How does a small helical protein grip a surface where greasy side chains lie right beside charged ones? Covering nonpolar atoms releases ordered water, but covering a charge costs energy unless a partner replaces that water. This site, on U-box domain-containing protein 3 from flowering plants (Mesangiospermae), is mostly helical and mixes leucines, isoleucines and alanines with glutamates, lysine and arginine.

Target sequence: MVDKAVALLANLSTIAEGRLAIAREGGIPLLVEIVESGSRRGKENAASILLQLCLHNSKYCTLVLQEGAVPPLVALSQSGTPRAKEKV

Starting minibinder, 91 residues: SEEEELRLERRLYNHIMPVADSLLKSGNLEIAKDLMIDLLEDEPDFAENYEKFKNAETEEEFLAALEEFREKLEEYFEEEFEEAEEEEASN

Computed backbone of the complex, before any changes:
């Protein structure tokens, strides 16, 4: 189940070792795709992961932006998620 | 579509296993175990894999459990894609 797996990754992203593992193993493009086309809960959790990556490492933030995260994050913020909007 | 959702699910699970492997190799066996245990909890198709992760106490045992899960997961998604194709064909 996509929603369960994304929620577990979101919890893992609160830990430095988890953030490193997620980014190292190519998670950023996948998370951007989930923000674009996932379920409501999946989008919120994927956005949370991307936010955590950006907050803790500017290289990850650059990669997140390069994957085209801004348009889907803006769309998500229109459903009442201001945290994603602030980070753009 | 149901097929697109399965492709995304397959990709996500194929990402989680390398994440667990990365955690293990960083010396974080318990974090890697908790990730996989939580992922497979209440998943009857993977009950045997759940028990192997839960009972793994060494890096070697955890890696063996990961390989078994990878094989089972491939079988699982092959079956799910076949069902999705049949469902679309009947529409």
């Amino acid at each position: 189940m996509v929603d369960k797996a994304v929620a577990l990754l979101a919890n893992l992203s609160t830990i430095a070792e988890g953030r490193l593992a997620i980014a190292r193993e190519g998670g950023i493009p996948l998370l951007v795709e989930i923000v674009e086309s996932g379920s409501r809960r999946g989008k919120e959790n994927a956005a949370s992961i991307l936010l955590q990556l950006c907050l803790h490492n500017s290289k990850y933030c650059t990669l997140v932006l390069q994957e085209g995260a801004v348009p889907p994050l803006v769309a998500l913020s229109q459903s009442g998620t201001p945290r994603a909007k602030e980070k753009v | 579509s149901e097929e697109e959702e399965l492709r995304l699910e397959r990709r996500l699970y194929n990402h989680i296993m390398p994440v667990a492997d990365s955690l293990l190799k960083s010396g974080n066996l318990e974090i890697a175990k908790d990730l996989m245990i939580d992922l497979l909890e209440d998943e009857p198709d993977f009950a045997e894999n759940y028990e192997k992760f839960k009972n793994a106490e060494t890096e070697e045992e955890f890696l063996a459990a990961l390989e078994e899960f990878r094989e089972k997961l491939e079988e699982y998604f092959e079956e799910e894609f076949e069902e999705a194709e049949e469902e679309e064909a009947s529409n």

Every structure and outcome here is a computed prediction, untested by experiment. Each design mutates the parent sequence, the best so far, and is compared with it. Target residues are identified as such; all others belong to the binder.

## Design 1

Problem: What happens with Pro18Arg and Ser22Arg in helix 1, plus Glu30Gly in helix 2?

Solution: The modelled interaction gets stronger, and this becomes the parent sequence. Pro18 and Ser22 already touch target Glu25, but both arginines form salt bridges with it, and Arg18 also hydrogen-bonds to its backbone. Ser22's hydrogen bond to target Arg24 is lost, and position 30 stays off the interface. Charge pairing is the likely benefit, though no mutation is tested alone.

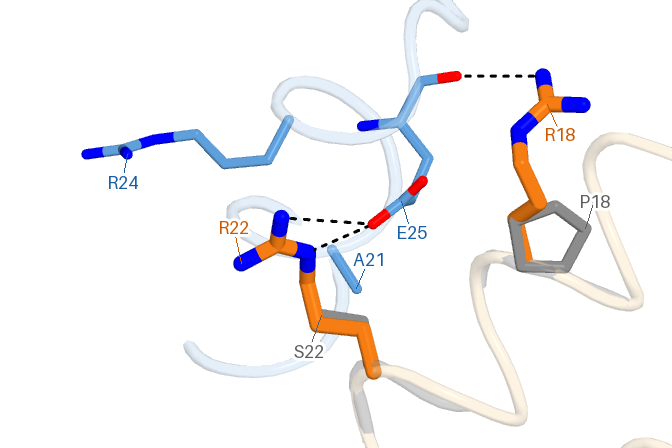
Ser22Arg and Pro18Arg beside target Ala21, Arg24 and Glu25, with old side chains gray, new ones orange and target residues blue. Only one of the repeated predictions is pictured each time, with dashes for its possible hydrogen bonds; the discussion ignores those that don't recur across predictions.

## Design 2

Problem: How does helix 1 respond to Leu12Trp, His15Gln and Arg22Lys?

Solution: The modelled interaction is about the same, so the parent sequence stays. Trp12 leaves target Ala5 but reaches further, to target Val6, Leu9 and Leu31. Gln15 gives up His15's backbone hydrogen bonds to target Ile22 and Gly27 for one to target Glu25, and Lys22 loses the salt bridge. Gains and losses may cancel.

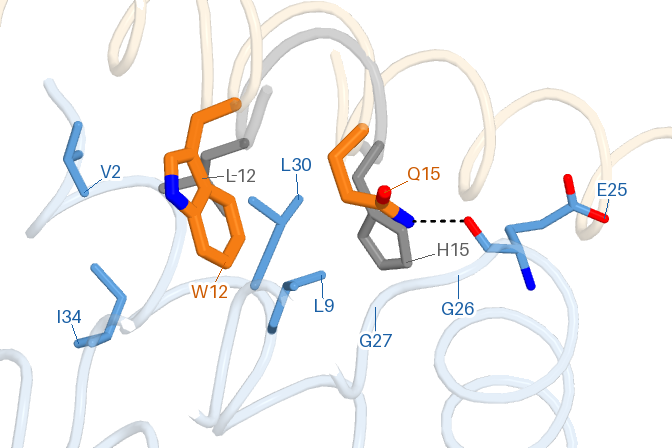
Leu12Trp and His15Gln among target Val2, Leu9, Glu25, Gly27, Leu30 and Ile34.

## Design 3

Problem: What follows from Leu8Asn and Arg11Phe in helix 1, Leu39Val in helix 2 and Glu43Tyr in the loop beyond?

Solution: The modelled interaction weakens. Polar Asn8 loses leucine's contact with target Ile34, and shorter Val39 loses target Ala5 and a backbone hydrogen bond to target Lys4. Being uncharged, Phe11 and Tyr43 cannot keep the salt bridges to target Glu33 and Lys4, respectively. Any of these losses could contribute.

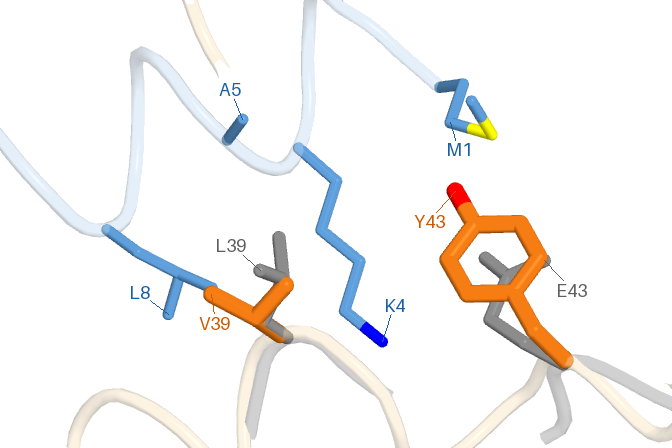
Leu39Val and Glu43Tyr near target Met1, Lys4, Ala5 and Leu8.

## Design 4

Problem: Suppose helix 1 takes Glu9Asp and Ile16Asp, and helix 2 takes Ile31Arg. What then?

Solution: A weaker modelled interaction results. Asp9 still touches target Val2, and Arg31 reaches target Ile15. Asp16 keeps isoleucine's neighbours, target Ala5 and Leu9, but neither side chain can pair with a carboxylate. Burying that charge is probably costly.

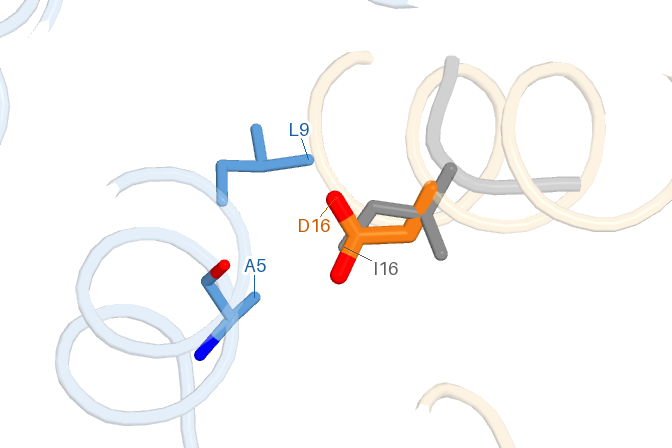
Ile16Asp against target Ala5 and Leu9.

## Design 5

Problem: What do Leu8Met, Arg11Lys and His15Phe in helix 1 do alongside Asn28His in the following loop?

Solution: They leave the modelled interaction essentially unchanged, and none is kept. Met8 adds target Val2, Lys11 preserves the salt bridge to target Glu33, and His28 sits more fully against target Glu17. Phe15 trades histidine's hydrogen bonds for contact with target Leu9, plausibly an even exchange here.

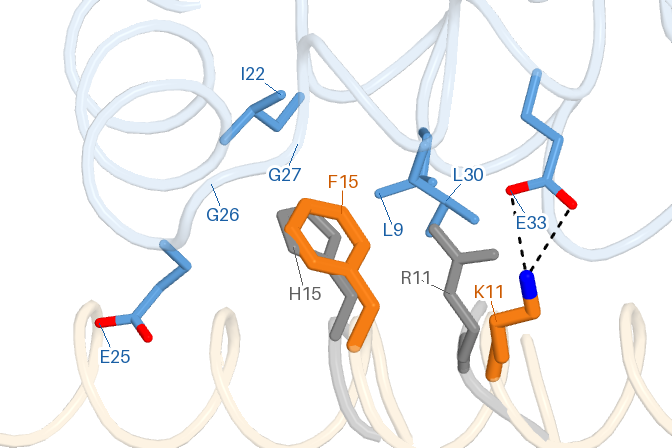
His15Phe and Arg11Lys with target Leu9, Ile22, Glu25, Leu30 and Glu33.

## Design 6

Problem: Where do Leu8Asn, Glu9Val, Arg18Asn and Arg22Trp, all in helix 1, take us?

Solution: The modelled interaction gets weaker. Asn18 and Trp22 still touch target Glu25, but their salt bridges are gone, and Asn8 loses leucine's hold on target Glu33 and Ile34. New contacts, Trp22 with target Leu20 and Val9 with target Met1, apparently cannot compensate.

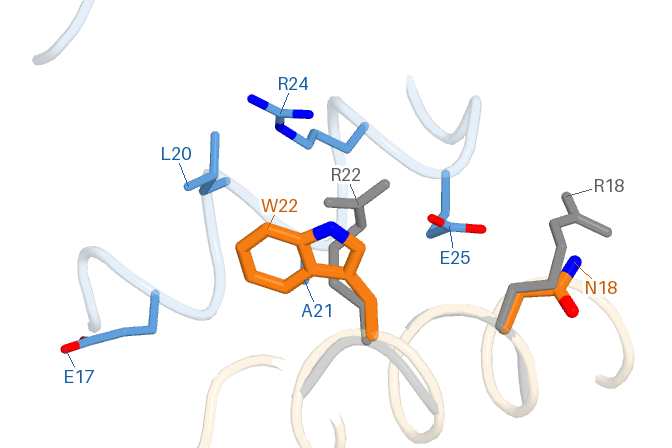
Arg22Trp and Arg18Asn near target Leu20, Ala21, Arg24 and Glu25.

## Design 7

Problem: What is the effect of Glu9Leu and Val19Leu in helix 1 with Ile31Met in helix 2?

Solution: This set weakens the modelled interaction. Leu9 adds target Met1, Met31 reaches target Ile15, and Leu19 keeps valine's partners, target Ala21, Ile22 and Glu25. However, His15's backbone hydrogen bonds shift from target Ile22 and Gly27 to Glu25. The larger Leu19 may displace the helix, but the contacts give no clear cause.

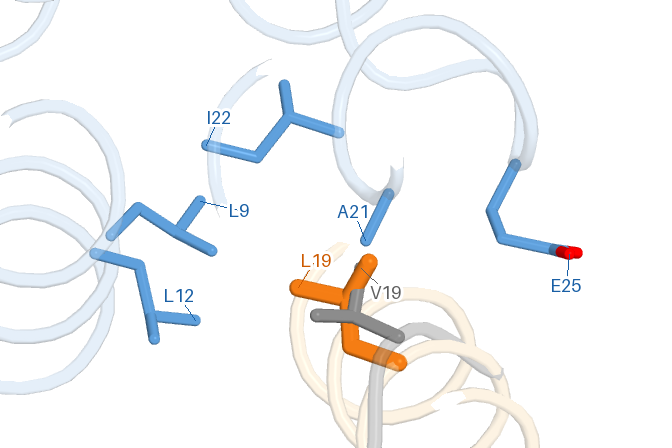
Val19Leu among target Leu9, Leu12, Ala21, Ile22 and Glu25.

## Design 8

Problem: How do Arg22Tyr and Leu23Lys in helix 1 fare with the loop mutation Glu43Trp?

Solution: The modelled interaction becomes much weaker. Lys23 gains a salt bridge to target Glu17 but abandons leucine's nonpolar contacts with target Leu12 and Ala21. Tyr22 loses the bridge to target Glu25, and Trp43 loses the one to target Lys4. The new charge pair seems poor payment for all this.

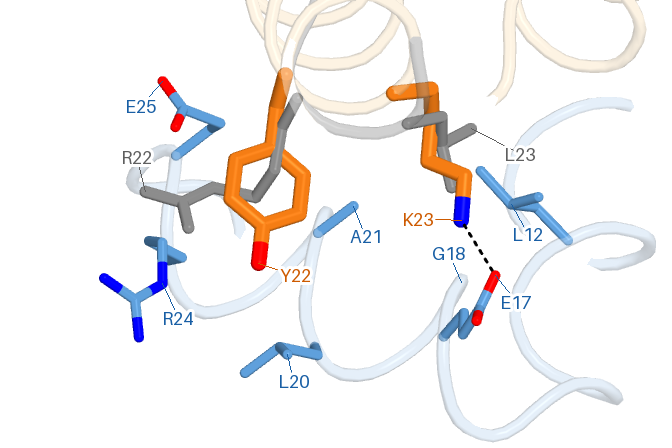
Arg22Tyr and Leu23Lys near target Leu12, Glu17, Ala21, Arg24 and Glu25.

## Design 9

Problem: What about Arg11Ile and Ser26Pro in helix 1, with Asp38Phe in helix 2?

Solution: Again compared with the parent sequence, the modelled interaction is weaker. Ile11 keeps target Leu30 but cannot pair with target Glu33. Phe38 keeps target Leu8 but loses the backbone hydrogen bond to target Lys4. Position 26 makes no lasting contact either way, though proline could disturb the helix's end.

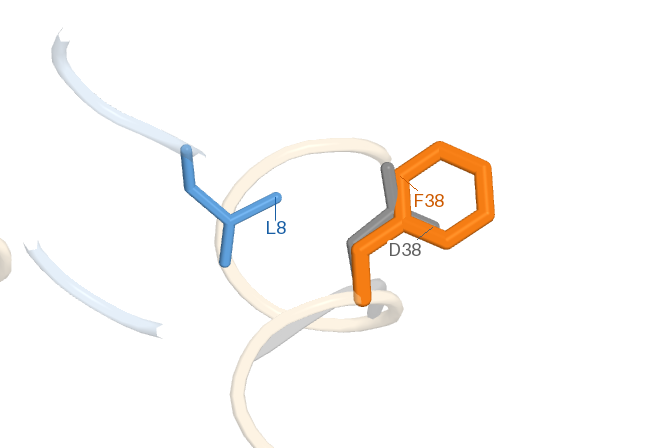
Asp38Phe beside target Leu8.

## Design 10

Problem: What comes of His15Phe, Ile16Val and Arg22Ile in helix 1, plus Glu43Asp in the loop?

Solution: The modelled interaction loses strength. Phe15 again reaches target Leu9, but smaller Val16 lets go of target Ala5, and Ile22 loses the salt bridge to target Glu25. Asp43 keeps glutamate's charge yet no longer pairs with target Lys4, suggesting that length matters too.

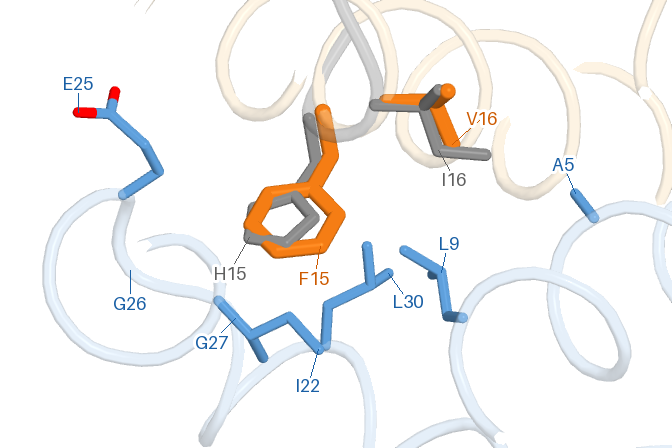
His15Phe and Ile16Val with target Ala5, Leu9, Ile22, Glu25 and Leu30.

## Design 11

Problem: What happens when Glu3Val, Glu5Asp and Leu8Met in helix 1 join the loop mutation Asn28His?

Solution: The modelled interaction strengthens, giving a new parent sequence. Flexible Met8 keeps target Glu33 and Ile34 and adds Leu30, while His28 rests on target Glu17, which asparagine only grazed. Positions 3 and 5 stay off the interface. Met8 and His28 also appear in design 5 without a net gain, so any benefit seems to depend on context.

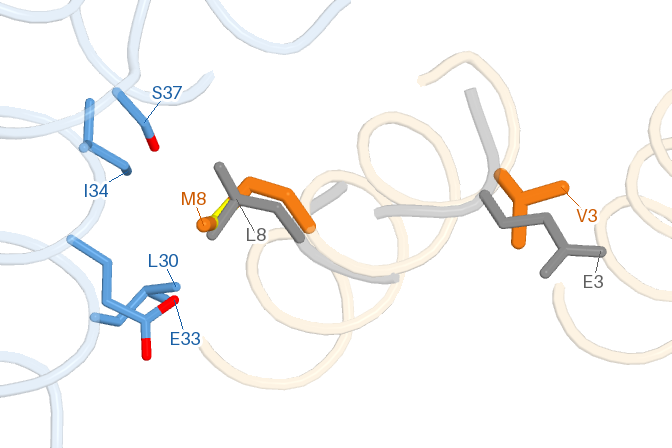
Leu8Met and Glu3Val, shown with target Leu30, Glu33, Ile34 and Ser37.

## Design 12

Problem: How does helix 1 take Glu9Asp, Leu12Ala, Arg18Ile and Leu23Val?

Solution: The modelled interaction weakens sharply. Ala12 loses target Ala5 and Leu30, Val23 falls short of target Leu12, Glu17 and Ala21, and Ile18 loses the salt bridge and hydrogen bond to target Glu25. Asp9 still touches target Val2. Shortening both leucines probably leaves gaps in the nonpolar interface.

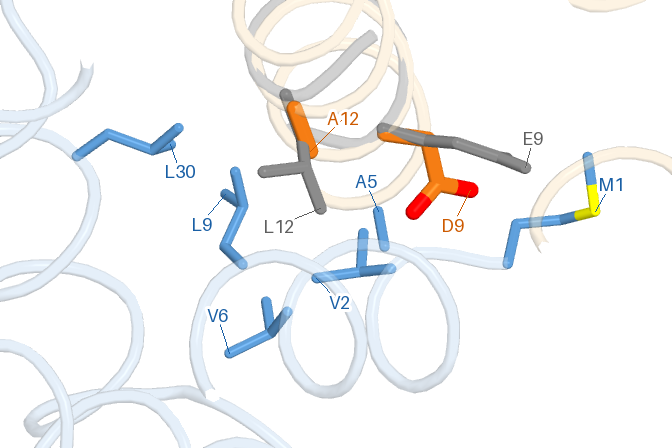
Leu12Ala and Glu9Asp near target Met1, Val2, Ala5 and Leu30.

## Design 13

Problem: What do Met8Ala and Tyr13Lys in helix 1 bring with Asp38Trp in helix 2?

Solution: They bring a far weaker modelled interaction. Ala8 loses methionine's contacts with target Leu30, Glu33 and Ile34. Lys13 still touches target Met1, and Trp38 keeps target Leu8 while gaining a backbone hydrogen bond to target Lys4. The space left at position 8 is the likeliest cause, though it is not isolated.

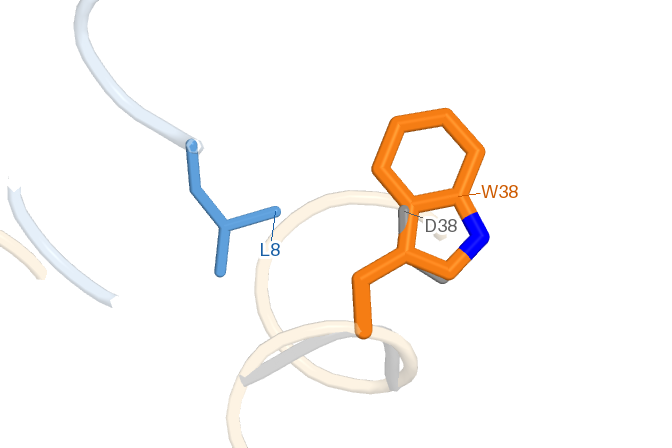
Asp38Trp beside target Leu8.

## Design 14

Problem: What results from Arg11His and Arg18Glu in helix 1, with Leu39Asn in helix 2?

Solution: The modelled interaction comes out weaker. His11 loses the salt bridge to target Glu33, and Glu18 puts a negative charge beside target Glu25, presumably turning attraction into repulsion. Asn39 retains leucine's contacts, but sets a polar amide against nonpolar target Ala5 and Leu8.

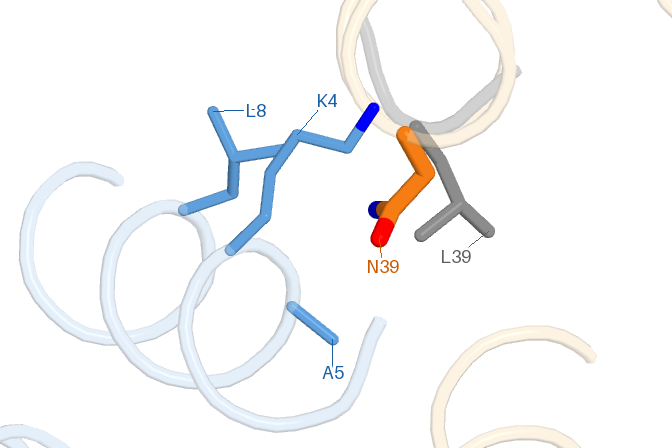
Leu39Asn near target Lys4, Ala5 and Leu8.

## Design 15

Problem: What is the outcome of Glu9Ala, His15Phe and Asp21Ala in helix 1, with Phe81Ile in helix 4?

Solution: A stronger modelled interaction makes this the parent sequence. Phe15 gives up histidine's hydrogen bonds, keeps target Ile22, Glu25, Gly27 and Leu30, and adds Leu9. Ala9 only brushes target Met1 and Val2, while Tyr76 now reaches target Met1. Positions 21 and 81 make no lasting contact, though alanine generally favors helices. Phe15 brings no net gain in designs 5 and 10, so the credit belongs to the combination.

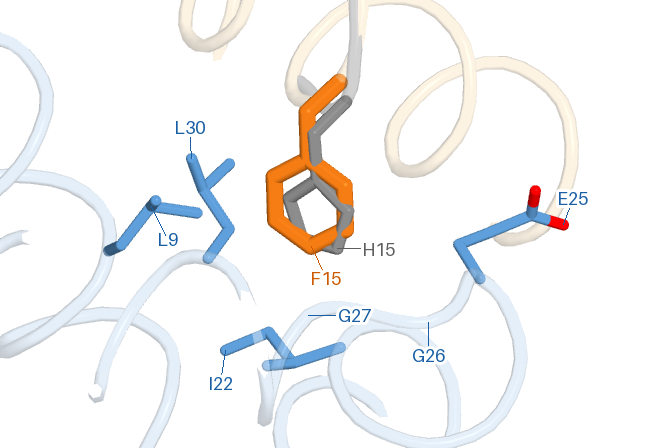
His15Phe among target Leu9, Ile22, Glu25, Gly27 and Leu30.

## Design 16

Problem: How do Arg11His, Phe15His and Val19Arg in helix 1 combine with the loop mutation Glu41Tyr?

Solution: The modelled interaction gets weaker, and the binder sits differently. Arg19 leaves valine's place on target Ala21 and Glu25 to pair with target Glu17. His11 swaps target Glu33 for Glu25, His15 loses target Leu9, Ile22 and Leu30, and Tyr41 loses the backbone bond to target Lys4. Since earlier parent sequences tolerate His15, the other mutations may drive the shift.

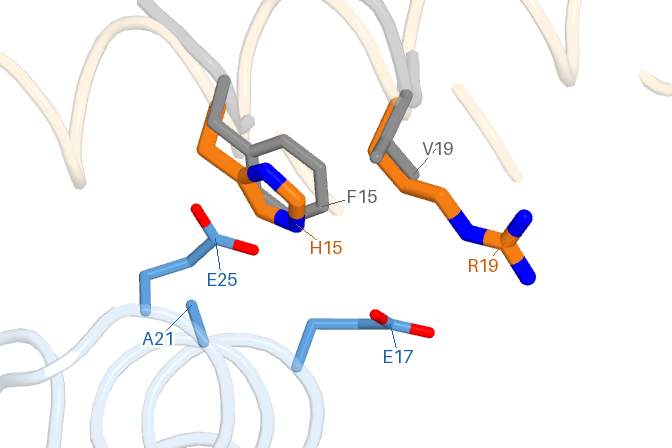
Phe15His and Val19Arg near target Glu17, Ala21 and Glu25, with the old binder laid onto the new pose.

## Design 17

Problem: What follows from Phe15Val and Ile16Trp in helix 1, with Leu35Ala in helix 2?

Solution: The modelled interaction is greatly weakened. Of phenylalanine's partners, Val15 keeps only target Leu30, and Ala35 loses a faint contact with target Leu8. Trp16 adds target Leu8 and Leu12, but Met8 and Leu12 of the binder both lose contacts. Bulk at position 16 apparently cannot replace bulk at 15, and may crowd the interface.

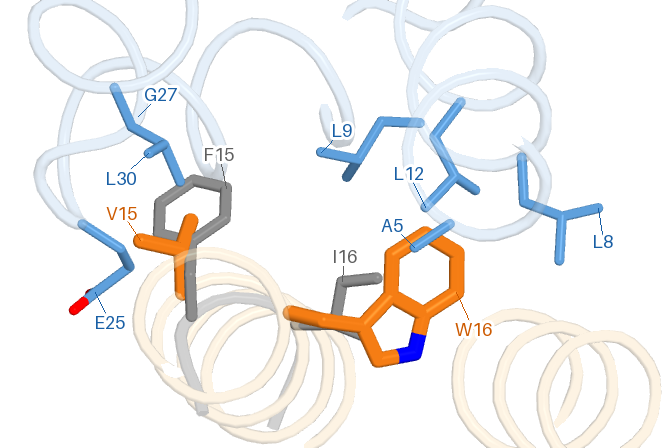
Phe15Val and Ile16Trp with target Ala5, Leu8, Leu9, Leu12, Glu25 and Leu30.

## What the predictions favor

Design 15, which carries forward the mutations of designs 1 and 11, is the best overall. Its interface is confidently predicted, and its modelled interaction is far stronger than the starting binder's.

Final sequence: SEVEDLRMARRLYNFIMRVAARLLKSGHLGIAKDLMIDLLEDEPDFAENYEKFKNAETEEEFLAALEEFREKLEEYFEEEIEEAEEEEASN

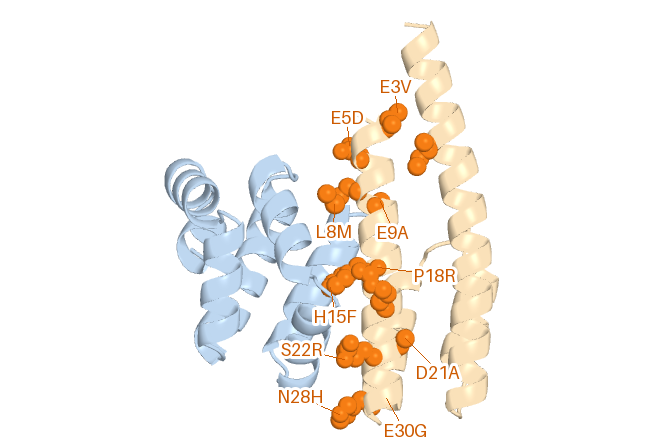
The final complex, with the target pale blue, the binder pale orange and side chains that differ from the start as orange spheres.

Because the mutations come in groups, preferences at single positions are inferences. The predictions favor a well-filled nonpolar face on helix 1: Met or Leu at 8 against target Ile34, Leu at 12 against target Val2 and Ala5, and Phe or His at 15 against target Ile22 and Leu30. Ile16 covers target Ala5 and Leu9, Val19 and Leu23 cover target Ala21, and Leu39 in helix 2 covers target Leu8.

Around this face, they favor long, complementary charges: Arg or Lys at 11 for target Glu33, Arg at 18 and 22 for target Glu25, and Glu43 for target Lys4, which also bonds to the binder's backbone at 38, 39 and 41.

They disfavor shrinking positions 8, 12, 15, 16 or 23, putting charges at 16, 19 or 23, placing an acid beside target Glu25, and trading the surrounding salt bridges for extra nonpolar bulk.